Redesigning a nanobody against a phage-related protein

The target is a phage-related protein from Aromatoleum aromaticum.

Target sequence: MAAGRDLTNYQTTLIIGQMKTLRFVGSSLDDLQDFPADARRAAGFELFAVQRGLMPTDFKPMLAVGPGAYEIRLHVLGEWRVIYVARFEDAVYVLHAFQKKTQKTPKQDIELAARRYKQIGDRT

Starting nanobody, numbered sequentially along the chain: QVQLVETGGGLVQAGGSLRLSCAASGRTSGIDYMAWFRQAPGTEREFVALIDVDGRAHYADSVKGRFVISRDNDKNMAYLQMNSLKSEDTAIYYCGAFRFNFELLSYGIENIAYWGQGTQVTVSS

In silico complex, binder last:
Amino acid sequence: MAAGRDLTNYQTTLIIGQMKTLRFVGSSLDDLQDFPADARRAAGFELFAVQRGLMPTDFKPMLAVGPGAYEIRLHVLGEWRVIYVARFEDAVYVLHAFQKKTQKTPKQDIELAARRYKQIGDRT
Amino acid sequence: QVQLVETGGGLVQAGGSLRLSCAASGRTSGIDYMAWFRQAPGTEREFVALIDVDGRAHYADSVKGRFVISRDNDKNMAYLQMNSLKSEDTAIYYCGAFRFNFELLSYGIENIAYWGQGTQVTVSS
């Protein structure tokens, strides 16, 4: 560290470039926090990329949830899924987070995400 | 408190290669991701590449296939191998280190980011 340098030179809260805020619908934040630590970190990494307008490493379109909805597929200490939508200008909305215990995403998880998707549209 | 120092910038001919290094020091145990951004004169700083602790990476479309990000967790280093350089790659390259916190994000607070001072890369034709 150069002498006389303020700690603020190495820390900024500013988002460099345009980066959408994350918003968590319903219990989705709590559900993500219940992931094992390595899975949470992997989810955060992919969501960081989505905030920058990128697609996750492994994803699936979720047309049954709504236009522009996608499922992040995580393979860390199990199979984990994060359903989100990023087509709105104000934020990336995290709709649902869960452990996949079957080959297909359960109908109840799709339906929950779809209900939460509609909550975004009602507010705008 | 995390300090970042970039090295390896310089002048290189178009089509050439360059390898940037970023050394992190201080309280590095909480760093979740490291990244490279760049800024050309008269532009906003733009995303280049991102890497997590397990080596997963994302790239901007403009550099995908030409640049490779990597890290050495034991040395707290991140690297950017830049191949097939173009004049459009001329910029100051900044290393960033990030700690992700879901609880802060739920209140609209962004991730904590630490930045280096940058290293100049100039690509001549």

Every structure and every gain or loss in binding described here is computed, not measured.

The first candidate carries R56Y and H58Y in the binder's CDR2 loop. Both original residues rest against target F45, and H58 also touches target A49, P56 and T57 and hydrogen-bonds to E46. For binding, is this pair an upgrade or a downgrade?

Prediction: A large downgrade. No reliable bound arrangement emerges. Two tyrosines may crowd target F45 or disrupt the bond to E46, but their effects cannot be separated. The starting design remains the template, meaning the best design so far, on which each candidate is built.

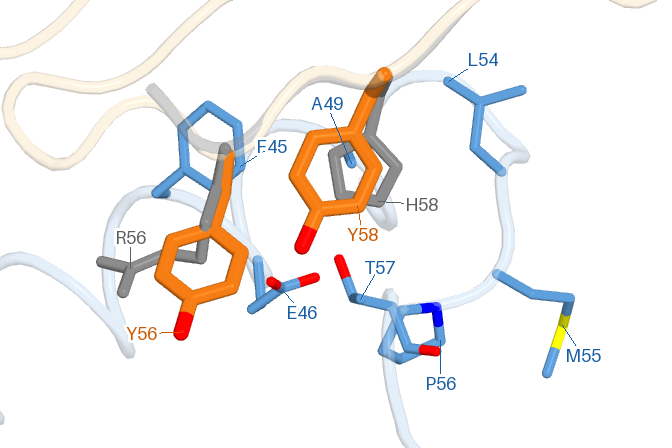
H58Y and R56Y are laid onto the earlier pose near target F45, E46, A49, P56 and T57, with old side chains gray, new ones orange and target residues blue. The close-ups each come from a single predicted structure, whose polar contacts are dashed; the text counts only contacts that most of the models share.

Binder F102, in CDR3, sits among target F24, L29, L32, R40 and G44. How would F102Y change the interaction?

Prediction: It would weaken it, so F102 stays. The candidate's placement is uncertain. Tyrosine adds only a hydroxyl, but in these largely nonpolar surroundings that group may lack both room and a hydrogen-bond partner.

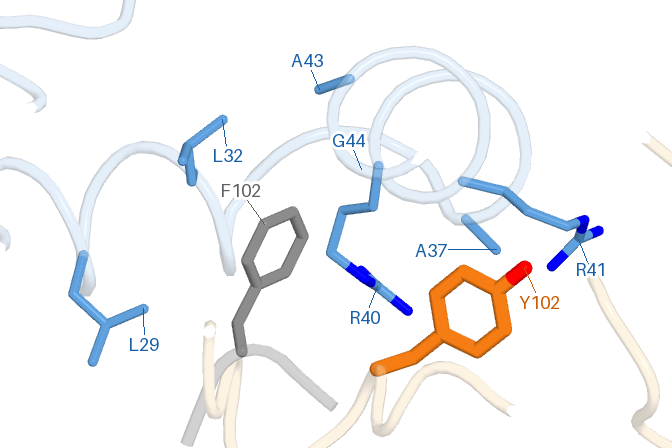
F102Y is laid onto the earlier pose among target L29, L32, R40 and G44.

Further along CDR3, S106 only grazes target F24 and L29, and Y107 has no lasting contact. What do S106V and Y107E together do to affinity?

Prediction: They raise it, and both enter the template. The binder shifts, with V106 against target F24 and E107 brushing T21. Binder Y33 gains a hydrogen bond to the backbone of target R41, and binder E110 a salt bridge to target R52. The benefit may come from this resettling as much as from either new side chain.

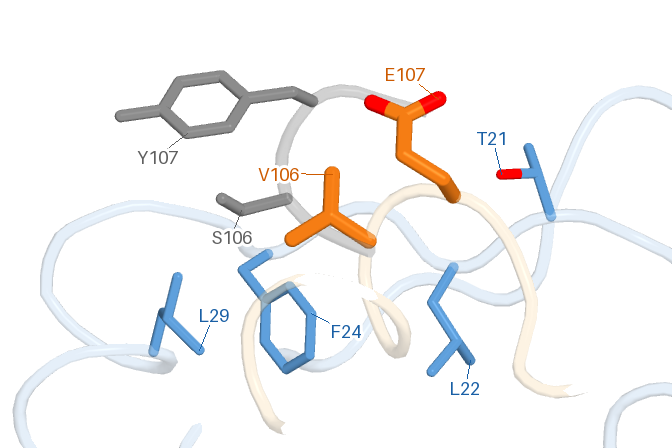
S106V and Y107E are shown with target T21, L22, F24 and L29.

Binder L50, in CDR2, lies against target F45 and F48, while binder F102 now contacts target L29, L32 and R40. What verdict describes the binding consequence of L50Y with F102S?

Prediction: Decline, and a steep one, so neither is kept. The binder cannot be placed with confidence. Tyrosine may be too bulky beside the two target rings, and serine too small and polar to replace phenylalanine. Either could be responsible.

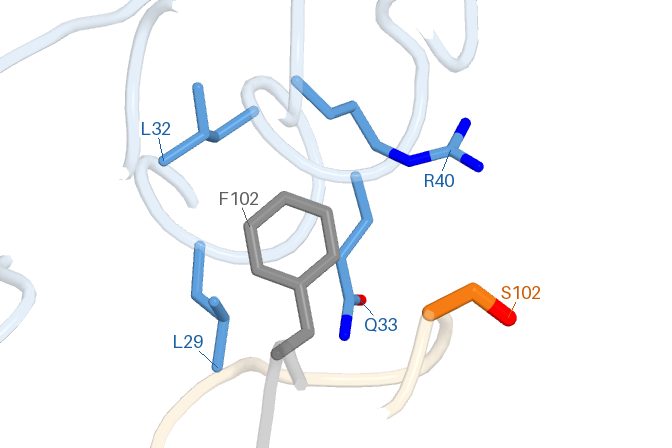
F102S is laid onto the earlier pose beside target L29, L32, Q33 and R40.

Binder H58 touches target F45, A49 and P56 and hydrogen-bonds to E46, while L105 in CDR3 leans on target L22. Are H58N and L105Q together likely to hurt the interaction?

Prediction: Yes, they likely hurt it, and the template stands. N58 still touches target F45 and now bonds to R52, while Q105 keeps target L22 and bonds to Q51. As the binder moves, its V53 and D54 engage target R41, but D54 also nears the like-charged target D38, and binder E110 loses target M19 and R52. The new polar contacts apparently fail to repay those costs.

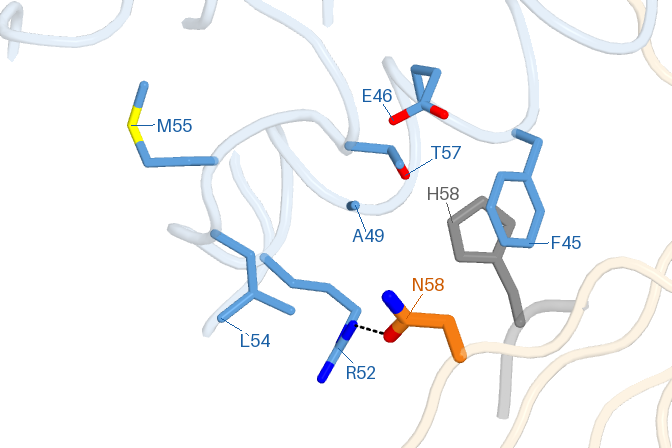
H58N is shown with target F45, E46, A49 and R52.

In CDR1, Y33 covers target G44 and F45 and hydrogen-bonds to the backbone of R41 and F45. Binder E107 just reaches target T21. Is Y33H with E107K bad news for binding?

Prediction: Yes, binding suffers badly, and both are dropped. In an altered pose, H33 touches target F45 and F48 without the backbone bonds, K107 finds no steady partner, and binder D32 loses its salt bridge to target R41. Histidine is plausibly too short to do tyrosine's job, though the charge reversal may contribute.

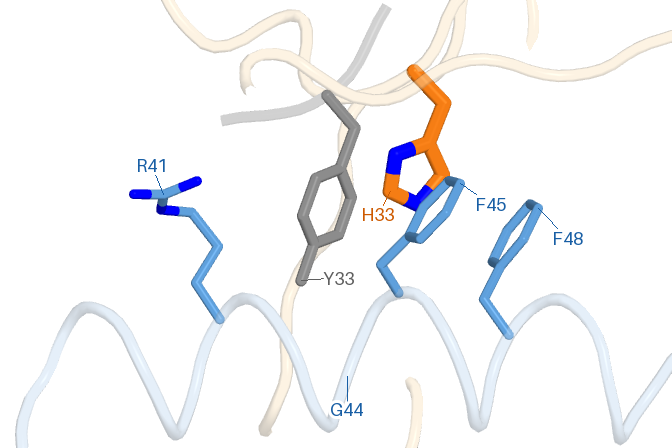
Y33H is shown with target R41, G44, F45 and F48.

Binder F98, near the start of CDR3, rests on target F48. Is F98D an upgrade or a downgrade for binding?

Prediction: A large downgrade, so F98 stays. D98 makes no stable contact, the pose moves, and binder E110 leaves target M19. A short, charged side chain prefers water and is probably a poor partner for an aromatic face.

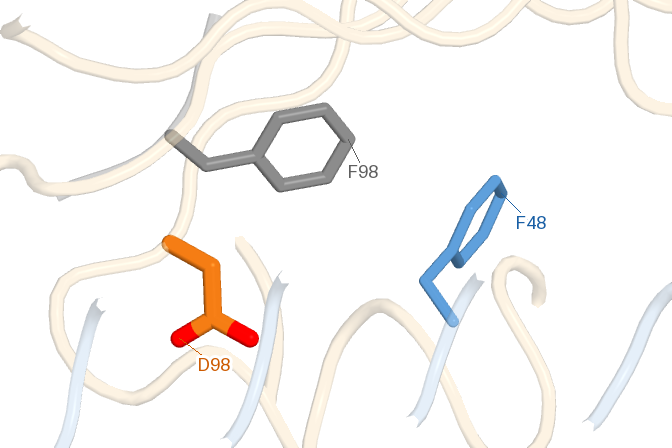
F98D is shown beside target F48.

Binder D32, in CDR1, lies against target R41 and forms a salt bridge with it, while binder F98 still meets target F48. How would D32N with F98R change the interaction?

Prediction: It would weaken it greatly, and the template is unchanged. There is no trustworthy pose to inspect. Asparagine lacks the charge for the salt bridge, and arginine replaces an aromatic ring with a charged group. Position 98 may dislike either charge, although this pair does not isolate that effect.

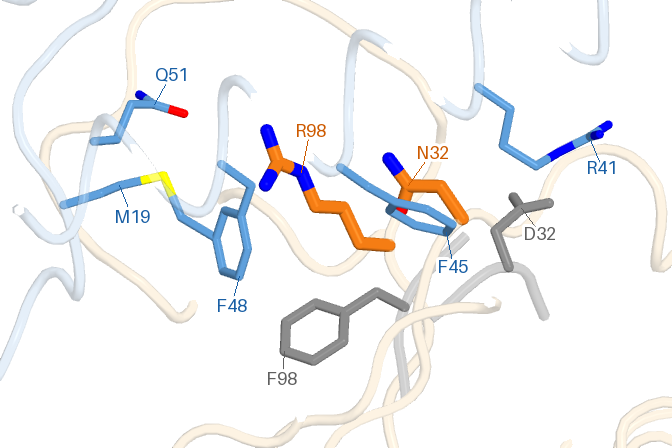
F98R and D32N are shown with target M19, R41, F45, F48 and Q51.

Binder L50 spans the rings of target F45 and F48. What does L50G do to affinity?

Prediction: It lowers it sharply, so L50 is retained. How this candidate would sit is unresolved. Removing the side chain probably leaves a gap in the hydrophobic packing, and glycine may also loosen the base of CDR2.

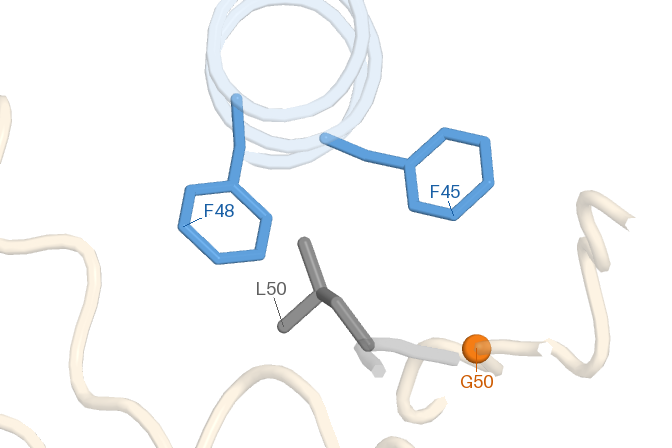
L50G is shown with target F45 and F48.

Also in CDR2, I51 makes only glancing contact with target F45, whereas D52 presses against it. What follows for binding from I51G with D52W?

Prediction: Decline, so neither is carried forward. G51 still skims target F45, and W52 spreads over target R41, A42 and F45, but binder V106 loses target F24. Wider local contact need not help: the tryptophan may fit awkwardly, or removing the isoleucine may undermine the loop's support.

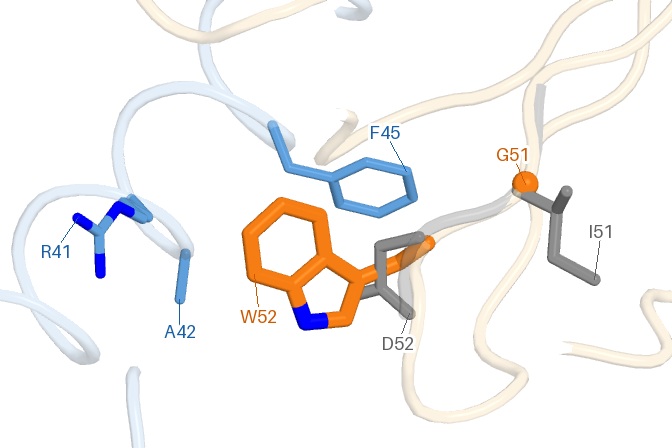
D52W and I51G are shown near target R41, A42 and F45, with the old binder laid onto the new pose.

Binder F100, in CDR3, lies along target R40, R41 and G44. Is F100L likely to hurt the interaction?

Prediction: No, it should actually help, and it joins the template. L100 touches only target R40, but the binder resettles so that its Y33 and V53 meet target R41 and its framework F37 meets target F48. Binder H58 gives up target P56, and binder E110 gives up target M19. The smaller side chain may let its neighbours sit better against the target helix.

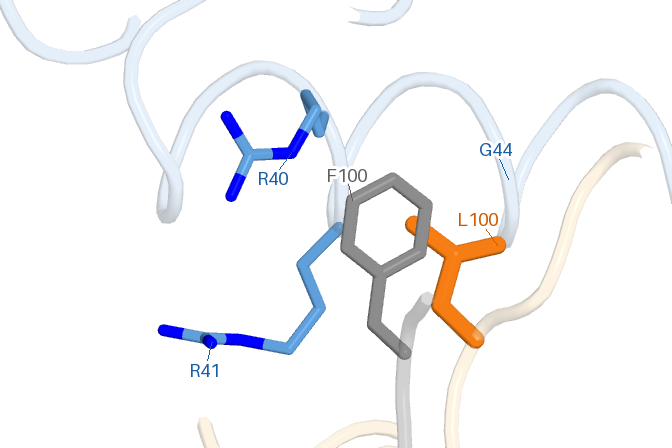
F100L is shown with target R40, R41 and G44.

In this template, binder D52 still touches target F45, and binder E107 now forms a salt bridge with target R5. Is D52H with E107Q bad news for binding?

Prediction: Yes, binding suffers heavily, and the pair is discarded. H52 keeps target F45, but Q107 has no steady contact. The binder slides into contacts with target I16, F48 and L54, while its D32 and Y33 lose their bonds to target R41. Removing two negative charges may weaken attraction to the target's arginines, though neither change can be blamed alone.

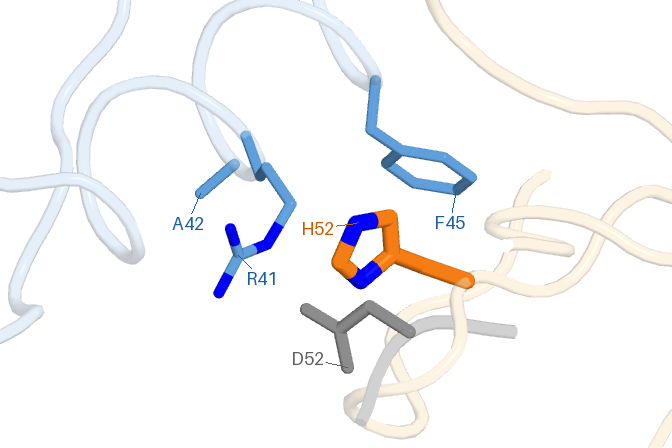
D52H is shown with target R41, A42 and F45.

Binder V106 sits against L22 and F24 on a target strand. Is V106G an upgrade or a downgrade for binding?

Prediction: An upgrade, and it becomes the template. G106 forms a backbone-to-backbone hydrogen bond with target L22. Binder F102 trades target G44 for A43 and L47, and binder D54 gains a salt bridge to target R41. With no side chain in the way, the loop can probably approach the strand more closely, which suggests that valine's packing is dispensable.

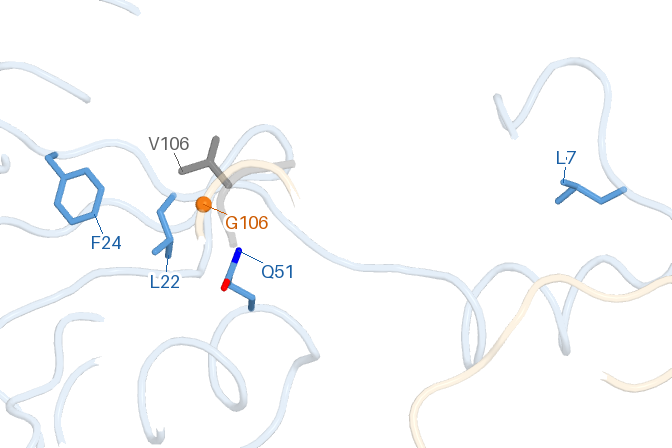
V106G is shown with target L7, L22, F24 and Q51.

Binder Y33 now lies across target R41, G44 and F45 and bonds to the backbone of R41 and F45. How would Y33S change the interaction?

Prediction: It would weaken it severely, so Y33 stays. S33 scarcely reaches target F45. The displaced binder picks up framework contacts with target I16, R52 and L54, but its F37 and F47 leave target F48, and its L100 leaves target R40. Serine keeps a hydroxyl but, like histidine, seems to lack the reach to bond with the target backbone.

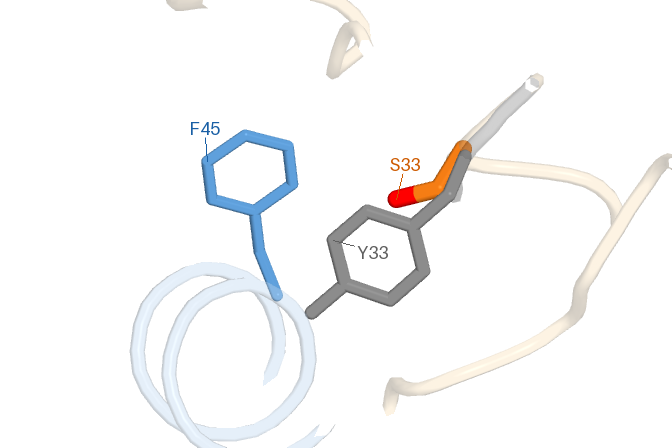
Y33S is shown near target F45, with the old binder laid onto the new pose.

Binder L105 nestles among target L22, G44 and F48, with a backbone hydrogen bond to target Q51. What does L105K do to affinity?

Prediction: It lowers it greatly, and L105 is kept. K105 has no stable partner. The binder shifts toward target L54 and P56, losing its framework packing against target F48 and the salt bridge from its D54 to target R41. Burying a charge in this nonpolar spot is probably too costly, which also fits the setback with the pair containing polar L105Q.

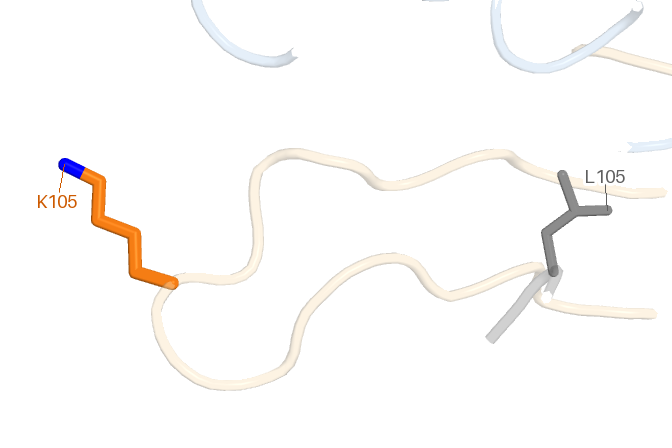
L105K is shown with the old binder laid onto the new pose and no target residue close enough to draw.

Binder F102 is surrounded by target L29, L32, Q33, R40, A43 and L47. Which verdict sums up the effect of F102T on binding?

Prediction: Decline, by a wide margin, so the template holds. T102 only brushes target R40. The binder again drifts toward target L54 and P56, as well as T57, while its F37 and F47 lose target F48 and its V53 loses target R41. Threonine probably cannot fill the pocket. Taken with the tyrosine and serine candidates, this suggests a need for bulk without a polar group.

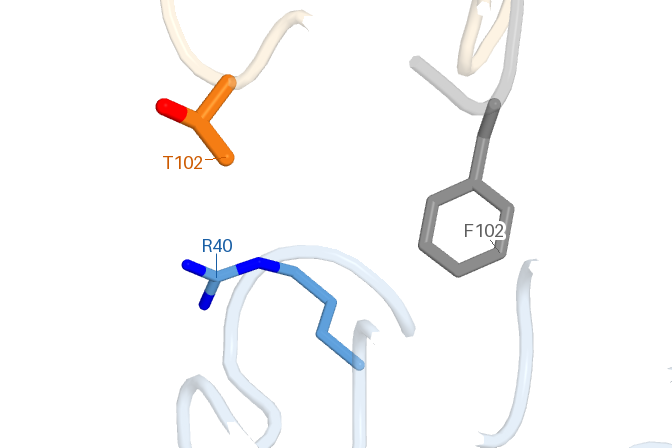
F102T is shown near target R40, with the old binder laid onto the new pose.

The best design overall differs from the start by F100L, S106G (by way of valine) and Y107E. It is predicted to bind far better than the starting nanobody, and its interface is modelled with confidence.

Final sequence: QVQLVETGGGLVQAGGSLRLSCAASGRTSGIDYMAWFRQAPGTEREFVALIDVDGRAHYADSVKGRFVISRDNDKNMAYLQMNSLKSEDTAIYYCGAFRLNFELLGEGIENIAYWGQGTQVTVSS

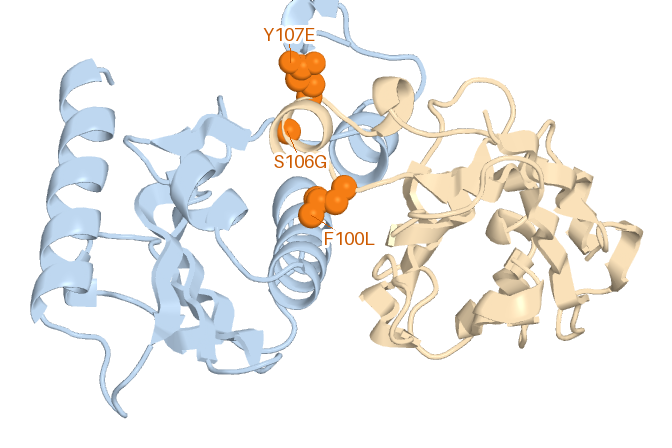
The whole final complex is shown with the target pale blue, the binder pale orange and the changes F100L, S106G and Y107E as orange spheres.

The predictions favor a binder that grips the target's helical stretch from R40 to R52 with well-fitted hydrophobic side chains. On the binder, that means phenylalanine at 102 for the pocket lined by target L29, L32, A43 and L47, leucine at 105 between target L22 and F48, leucine at 50 across target F45 and F48, and phenylalanine at 98 against target F48. Tyrosine at 33 supplies both packing and hydrogen bonds to the target backbone.

Around these anchors, smaller can be better: the predictions prefer leucine to phenylalanine at binder position 100, and glycine at 106, where the backbone pairs with target L22. The favored design also has binder D32 and D54 paired with target R41, binder H58 bonded to target E46, and acidic residues at binder positions 52 and 107, although no candidate tests any of these alone.

The changes to avoid, as computed, are those that shrink the anchors, put charged or polar groups into their hydrophobic contacts, or draw the binder away from target R41 and F48. Extra contact at one position is no guarantee of stronger predicted binding, because the rest of the interface may move in response.